Interviewer: A tryptophan sits on one strand of this site on the AIDA repeat-containing protein of Escherichia coli, among charged, polar and aromatic neighbours. What suits such a surface?

The target: GGIAGNTTVTTNGRQVVLEGGTASDTVIRDGGGESLNGLAVNTTLNNRGEQWVHEGGVATGTIINRDGYQSVKSGGLATGTIINTGAEGGPDSDNSYTGQKVQGTAESTTINKNGRQIILFSGLARDTLIYAGGDQSVHGRALNTTLNGGYQYVHRDGLALNTVINEGGWQVVKAGGAAGNTTINQNGELRVHAGGEATAVTQNTGGALVT

The starting nanobody, numbered sequentially: QVQLVESGGGLVQPGGSLRLSCAASGSIIEFFAMGWYRQAPGKQRELVAHISTGGSTNYADSVKGRFTISRDNAKNTVYLQMNSLKPEDTAVYYCNESDWYGSNINNPDLFGISSWGQGTQVTVSS

Predicted complex (target, then binder):
């Protein structure tokens, strides 16, 4: 496997990391892309920079900034992703869902203001930490999500287990969605819509459960 | 598994209209770029129309003003409205779902980031 370091990928540029290969400290911007069947460490995705983590691929420590986008395909793994989207997308942004899409596995993702993680039907995200202004949409499975002012939306067929809701955080379980073992702490809220299901809820002092 | 199923093709006279539909399953098209491509016998597959996740559209020059791509995220379906059809529009039309965002919409298979339907035949003849 080849090794690449400190690469910048810009308009129409592509870095391809084949099985057995490694790339480190790559900066992707202006519509550039990184395609992984191998390992990428500390990739930065700026201004429409894109990263695709294919089956067998691993992305560790990816930082997603304004209009950056990481897609974790079935069989791919992203660990330690940080989603730092800007306060505002421009009116001309083509990517209204800047952040991370998960069809494979995402571990230990941190979601900051305006960041988004979207867990699709086959996707699994575990140990996600979501701050105020960030959110997670669960169409697949979310395990051990912590809401420090952030929001989690559990959609039809989605499952969220062991969510902890701290101050300012909200879990919303929509029709057909399911949440289990949610802990609601002071000034956190769990909202269960008609047709949604929440079981084994722990409601601590100052937490709100709305049905 | 993503499955894209095209419908609405057929035989039509020059100047006529058709509306193609692409119903997706195993995917949530809201979170992907979608496109229509076509392939005439003996030719390479070519872009017809593309719509980004944010709703921006791009069209091949040969179809501008005659074709319109749209999506209905609630129905998980993308459409191609084809008006003022010409014999040159005769082809198999394919629906495409892609993770790619950027200027390379003419080659969505690059890096294995897209899914294709089976295609629907459009024939424009007098």
């Amino acid at each position: 496997g080849g090794i690449a370091g400190n690469t910048t990928v810009t308009t129409n540029g592509r870095q391809v990391v084949l099985e057995g290969g490694t790339a480190s400290d790559t900066v992707i911007r202006d519509g550039g892309g990184e395609s992984l069947n191998g390992l990428a460490v500390n990739t930065t995705l700026n201004n429409r920079g894109e990263q695709w983590v294919h089956e067998g691929g691993v992305a560790t420590g990816t930082i997603i900034n304004r209009d950056g986008y990481q897609s974790v395909k079935s069989g791919g793994l992203a660990t330690g992703t940080i989603i730092n989207t800007g306060a505002e997308g421009g009116p001309d942004s083509d990517n209204s869902y800047t952040g991370q899409k998960v069809q494979g596995t995402a571990e230990s993702t941190t979601i900051n203001k305006n960041g988004r993680q979207i867990i699709l039907f086959s996707g699994l995200a575990r140990d996600t930490l979501i701050y105020a202004g960030g959110d997670q949409s669960v169409h697949g499975r979310a395990l051990n999500t912590t809401l420090n002012g952030g929001y989690q939306y559990v959609h039809r067929d989605g499952l969220a287990l062991n969510t902890v809701i701290n101050e300012g955080g909200w879990q919303v379980v929509k029709a057909g969605g399911a949440a289990g073992n949610t802990t609601i702490n002071q000034n956190g809220e769990l909202r269960v819509h008609a047709g949604g299901e929440a079981t084994a809820v722990t409601q601590n002092t100052g937490g709100a459960l709305v049905t | 598994q993503v499955q894209l199923v095209e419908s609405g093709g057929g035989l039509v006279q020059p100047g006529g209209s058709l509306r193609l539909s692409c119903a997706a399953s195993g995917s949530i098209i809201e979170f992907f770029a979608m496109g229509w491509y076509r392939q005439a016998p003996g030719k390479q597959r070519e872009l017809v129309a593309h719509i980004s996740t944010g709703g921006s559209t791009n069209y091949a020059d040969s179809v501008k003003g005659r074709f319109t791509i749209s999506r209905d995220n609630a129905k998980n379906t993308v459409y191609l409205q084809m008006n003022s059809l010409k014999p040159e529009d005769t082809a198999v039309y394919y629906c495409n779902e892609s993770d790619w965002y950027g200027s390379n919409i003419n080659n969505p298979d690059l890096f294995g980031i897209s899914s294709w339907g089976q295609g629907t035949q459009v024939t424009v003849s007098s």

Designer: Structures and binding changes alike are computed here, not measured. Each round makes replacements in the parent, the best design so far. Replaced residues are the binder's, and the partners they touch are the target's.

Interviewer: Take Phe32Glu with Asp99Ser. Phe32 in CDR1 rests on Leu120. Asp99 in CDR3 hydrogen-bonds to Tyr69 and Ser71 and forms salt bridges with Lys73 and Lys101.

Designer: Computed binding goes down sharply, and no reliable pose emerges. Putting charge beside a leucine and removing it from the lysines could both be costly.

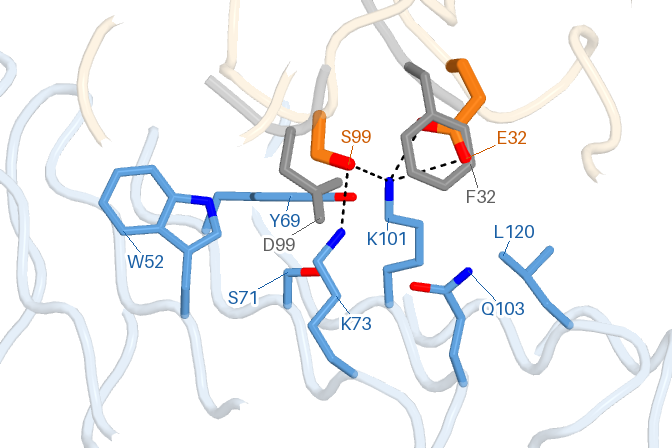
Asp99Ser and Phe32Glu near target Lys73, Lys101 and Leu120, with old side chains gray, new ones orange and target residues blue. In every panel, a dashed line is a polar contact in that particular model; the text follows the consensus of the predictions, so the two can differ.

Interviewer: And Phe31Tyr with Ser103Asn? Phe31 lies against Ile118, Leu120 and His139, while Ser103 hydrogen-bonds to Asn12.

Designer: The pair is predicted to be very helpful and becomes the parent. Tyr31 keeps that packing, reaches Tyr97 and hydrogen-bonds to His139. Asn103 only grazes Asn12, so the added hydroxyl is the likelier cause.

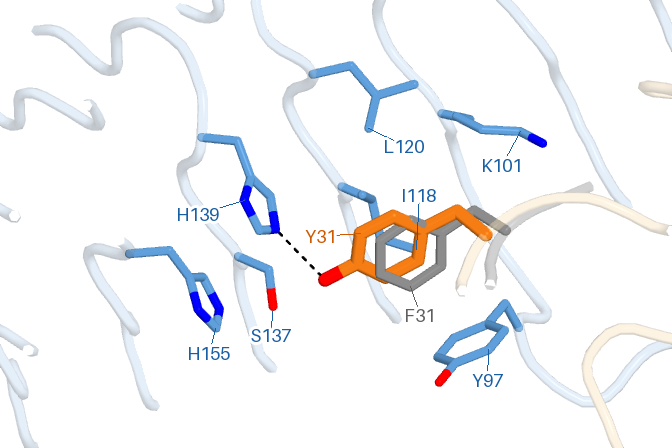
Phe31Tyr with target Tyr97, Ile118, Leu120 and His139.

Interviewer: What about Ile28Phe and Phe111Tyr? Ile28 touches Phe121 and His139; Phe111 touches Arg14 and Ser35.

Designer: They come out far behind in the prediction. Phe28 keeps the same partners, and Tyr111 adds Val16, Trp52 and His54. Binder Ser56 loses its bond to Asp94, but the contacts hardly explain such a drop.

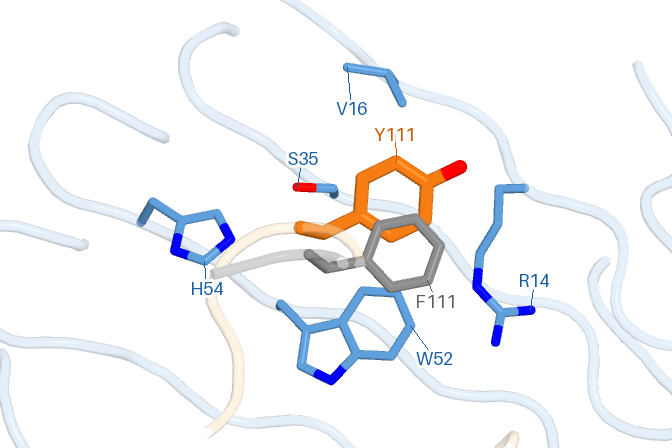
Phe111Tyr with target Arg14, Val16, Ser35 and Trp52.

Interviewer: Asp99Asn removes the charge facing the lysines, and Tyr101Phe alters a residue whose backbone bonds to Glu50.

Designer: That is predicted to destabilize the complex. Asn99 hydrogen-bonds to Tyr69 and Lys101 but cannot form salt bridges. Phe101 touches Asn95, and the backbone bonds from binder positions 101 and 102 to Glu50 disappear. Either loss could matter.

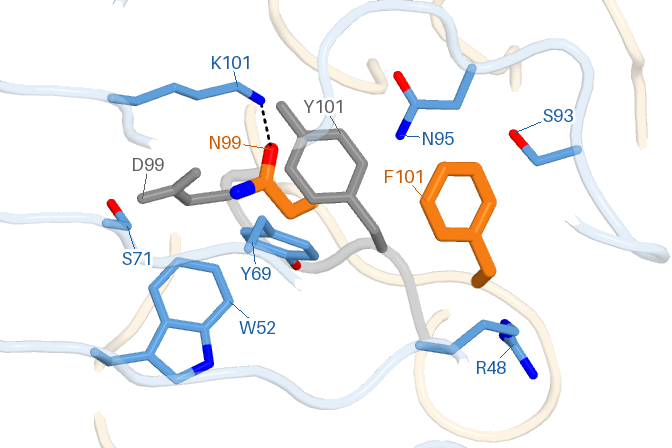
Asp99Asn and Tyr101Phe with target Tyr69, Asn95 and Lys101.

Interviewer: Tyr101Met changes that same residue, alongside Ala33Pro, where the alanine has no lasting contact.

Designer: Computed binding goes up, and both carry forward. Met101 keeps the backbone bond and nestles against Glu50, Tyr69 and Tyr97, perhaps because it is flexible. Pro33 makes no steady contact, though it might stiffen CDR1.

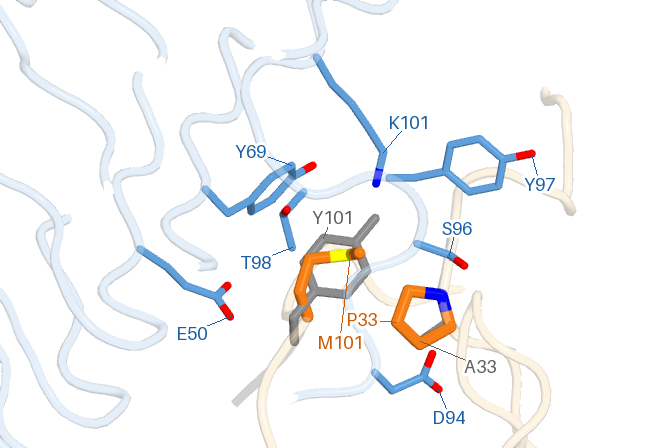
Tyr101Met and Ala33Pro with target Glu50, Tyr69 and Tyr97.

Interviewer: How about Ser27Asn, at a serine brushing Phe121, with Asp99Glu, at the aspartate bonded to Trp52, Tyr69, Ser71 and Lys73?

Designer: They are predicted to be very harmful. Asn27 bonds to target Gln103. Glu99 holds Ser71 and Lys73 but loses Trp52 and Tyr69, suggesting that the longer side chain fits poorly despite its charge.

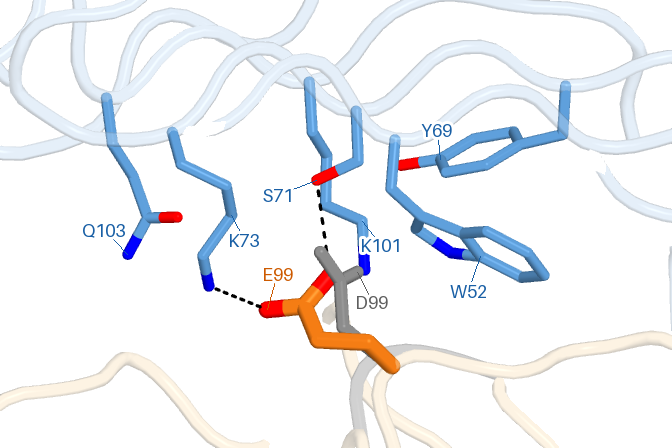
Asp99Glu with target Trp52, Tyr69, Ser71 and Lys73.

Interviewer: Met101Gly and Ile113Ala trim side chains that meet Glu50, Tyr69 and Tyr97 in one case and Trp52 in the other.

Designer: The variant comes out behind in the prediction. Ala113 still touches Trp52, but Gly101 keeps only its backbone bond, and binder Glu30 lets go of Tyr97. Lost packing is a plausible cause.

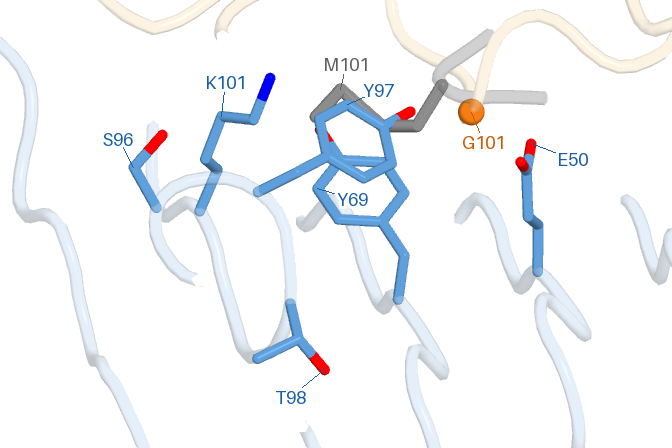
Met101Gly with target Glu50, Tyr69 and Tyr97.

Interviewer: And Trp100Thr with Leu110Tyr? Trp100 leans on target Trp52, while Leu110 skims Arg14.

Designer: The pair is predicted to be harmless, with no clear gain, so the parent stays. Thr100 bonds to Glu50, and Tyr110 to Asn12 and Arg14. These polar contacts may offset the lost ring packing.

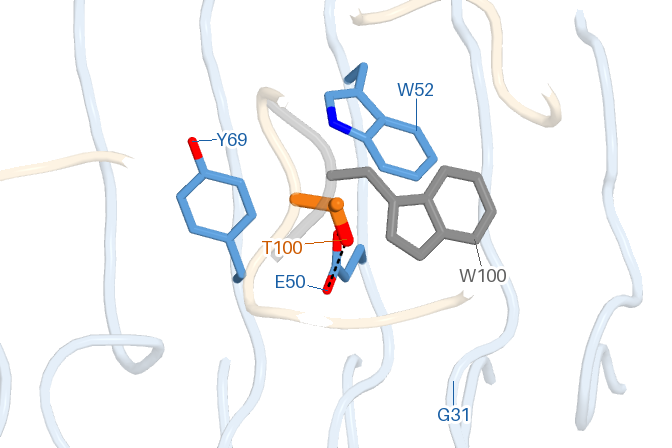
Trp100Thr with target Glu50 and Trp52.

Interviewer: Tyr31Leu replaces the ring bonded to His139, and Phe111Gln the ring against Arg14 and Trp52.

Designer: Computed binding goes down steeply. Leu31 retains Tyr97 and Ile118 but loses Leu120 and His139, and Gln111 keeps only Arg14. Both spots probably benefit from a broad aromatic face.

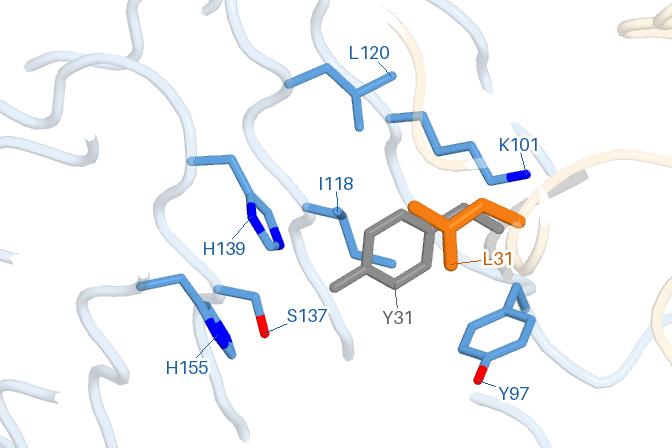
Tyr31Leu with target Tyr97, Ile118, Leu120 and His139.

Interviewer: What of Ser52Trp and Ile113Phe? Binder Ser52 in CDR2 hydrogen-bonds to Asp94, and Ile113 touches target Trp52.

Designer: They come out about level in the prediction and are not kept. The new tryptophan trades the bond for packing on Asp94, while Phe113 adds His54. Both positions appear to have room, though opposing effects could cancel.

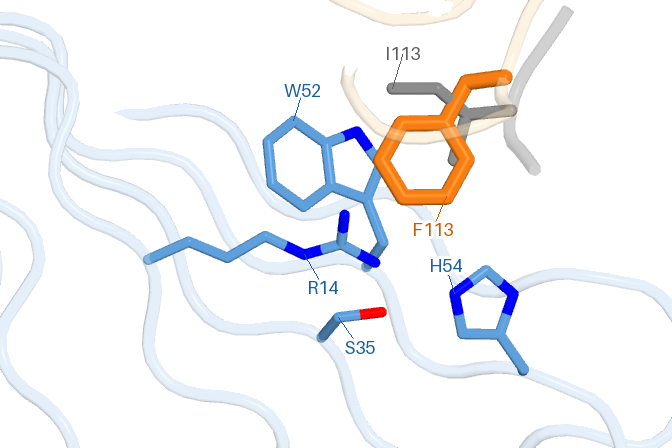
Ile113Phe with target Trp52 and His54.

Interviewer: Consider Ser56Gly with Gly112Val. Ser56 bonds to Asp94, and Gly112 just reaches His54.

Designer: This is predicted to destabilize the complex severely, leaving no trustworthy pose. Position 56 loses its hydroxyl, and valine may restrict a bend that glycine allows.

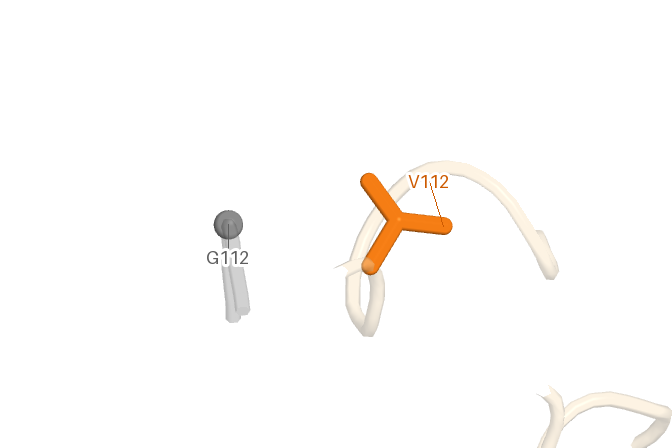
Gly112Val laid onto the parent's pose, with no target residue close enough to draw.

Interviewer: And Thr53Arg with Gly55Asp? Thr53 bonds to the Ser96 backbone and touches Tyr97; Gly55 has no regular partner.

Designer: Computed binding drops a long way, again without a dependable pose. Arginine may crowd that target loop, or the new aspartate may repel Asp94.

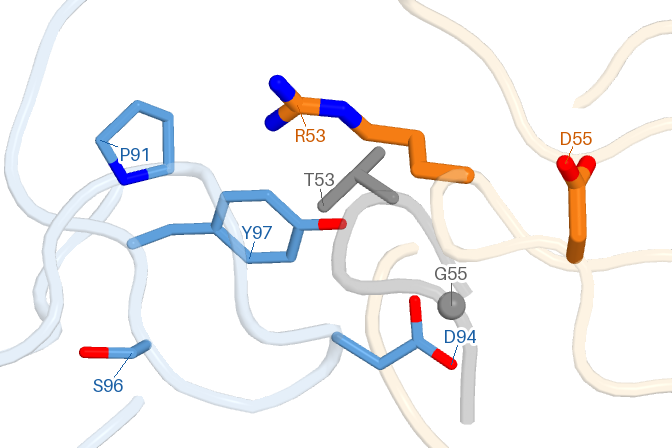
Thr53Arg and Gly55Asp with target Asp94, Ser96 and Tyr97.

Interviewer: Phe32Leu changes the ring against Lys101 and Leu120, and Gly102Leu a glycine whose backbone bonds to Glu50.

Designer: They come out well behind, with a large predicted loss and no settled pose. Losing the ring may matter, or leucine may suit the acidic surroundings of 102 poorly.

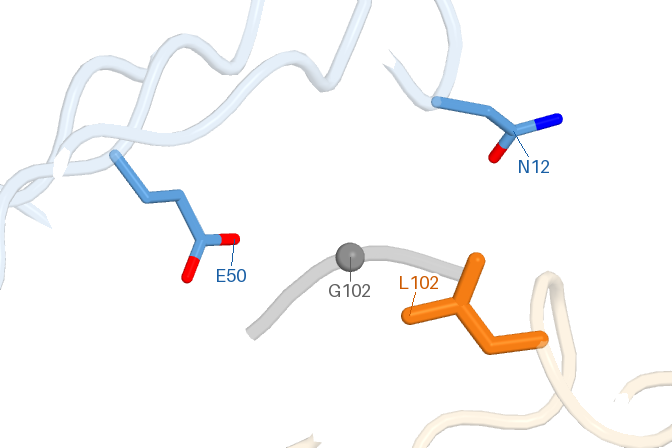
Gly102Leu laid onto the parent's pose, near target Asn12 and Glu50.

Interviewer: Tyr31Leu returns at the ring beside His139, now with Asn103Trp, where the asparagine has no stable contact.

Designer: The combination is predicted to be very harmful, and its placement is uncertain. Leu31 is common to both poor results, which casts suspicion on it without clearing the tryptophan.

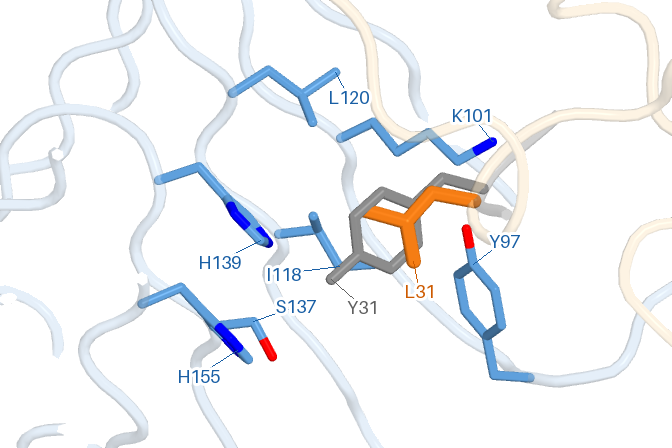
Tyr31Leu with target Ile118, Leu120 and His139.

Interviewer: What if Tyr31Asn changes that ring while Asp99Glu lengthens the acid beside Tyr69, Ser71 and Lys73?

Designer: Computed binding goes down heavily, with no credible pose. Asparagine probably cannot cover Ile118 and Leu120, and glutamate may again be too long.

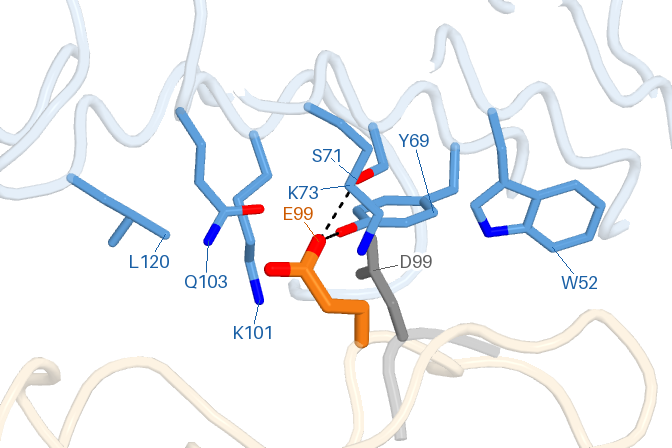
Asp99Glu with target Tyr69, Ser71, Lys73 and Lys101.

Interviewer: Take Gly102Tyr with Ile113Leu. The glycine offers Glu50 only its backbone, and the isoleucine rests on Trp52.

Designer: This is predicted to stabilize the complex and becomes the parent. Tyr102 keeps the backbone bond, lies against Arg48, Glu50 and Asp67, and bonds to the Asp67 backbone. Leu113 stays on Trp52. A ring with a polar tip plausibly suits that charged patch, though credit cannot be divided.

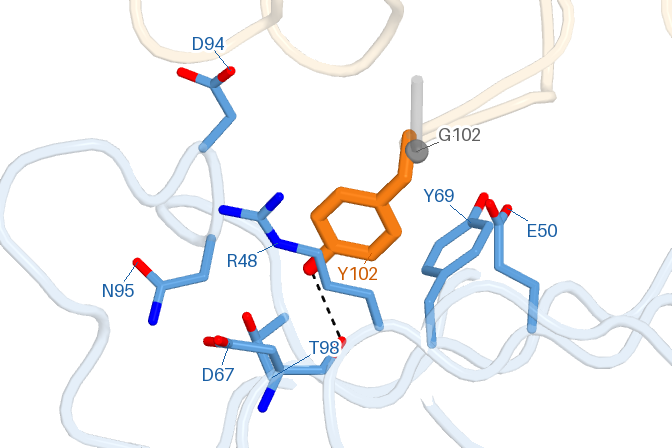
Gly102Tyr with target Arg48, Glu50 and Asp67.

Interviewer: Tyr31Met and Tyr102Trp replace the tyrosines bonded to His139 and Asp67.

Designer: The pair is predicted to be harmful. Trp102 keeps its partners and adds Asn95 and Thr98. Met31 loses Leu120 and the His139 bond, and binder Asp99 loses its salt bridge to Lys101. Those losses may outweigh the extra packing.

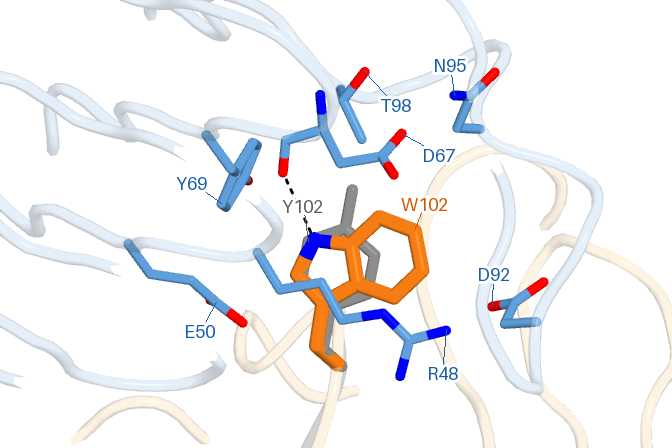
Tyr102Trp with target Arg48, Asp67, Asn95 and Thr98.

Interviewer: And Tyr31Phe with Leu113Ile, restoring the starting residues against His139 and Trp52?

Designer: They come out far behind in the prediction. Both pack as before, but Phe31 cannot hydrogen-bond to His139. That points again to the hydroxyl, although it is never changed alone.

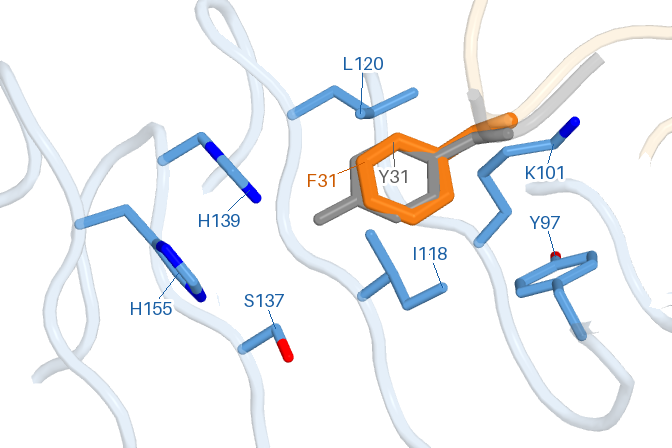
Tyr31Phe with target Tyr97, Ile118, Leu120 and His139.

Interviewer: Which design is best overall?

Designer: The one carrying Phe31Tyr, Ala33Pro, Tyr101Met, Gly102Tyr, Ser103Asn and Ile113Leu. It comes out far ahead of the start in the prediction, with a confidently modelled interface.

Its sequence: QVQLVESGGGLVQPGGSLRLSCAASGSIIEYFPMGWYRQAPGKQRELVAHISTGGSTNYADSVKGRFTISRDNAKNTVYLQMNSLKPEDTAVYYCNESDWMYNNINNPDLFGLSSWGQGTQVTVSS

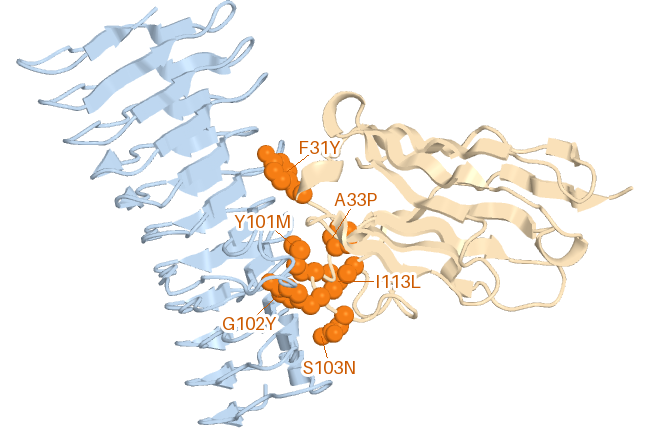
The final complex, target pale blue and binder pale orange, with side chains that differ from the start as orange spheres.

Interviewer: So what does this target want?

Designer: Allowing for the paired replacements, the predictions favor tyrosine at binder position 31, covering Ile118 and Leu120 while bonding to His139, with Phe32 beside it. They favor a short acid at 99 between Lys73 and Lys101, methionine at 101 against Tyr69, and tyrosine at 102 over the charged patch, with the backbone at 101 and 102 bonded to Glu50. Around target Trp52 they favor hydrophobic side chains such as Phe111 and Leu113, and small hydroxyl residues at 53 and 56 beside the Asp94 loop. Binder positions 52, 100, 110 and 113 look more tolerant. The changes to avoid are losing the ring or hydroxyl at 31, neutralizing or lengthening Asp99, and probably adding charge at 32, 53 or 55 or bulk at 112.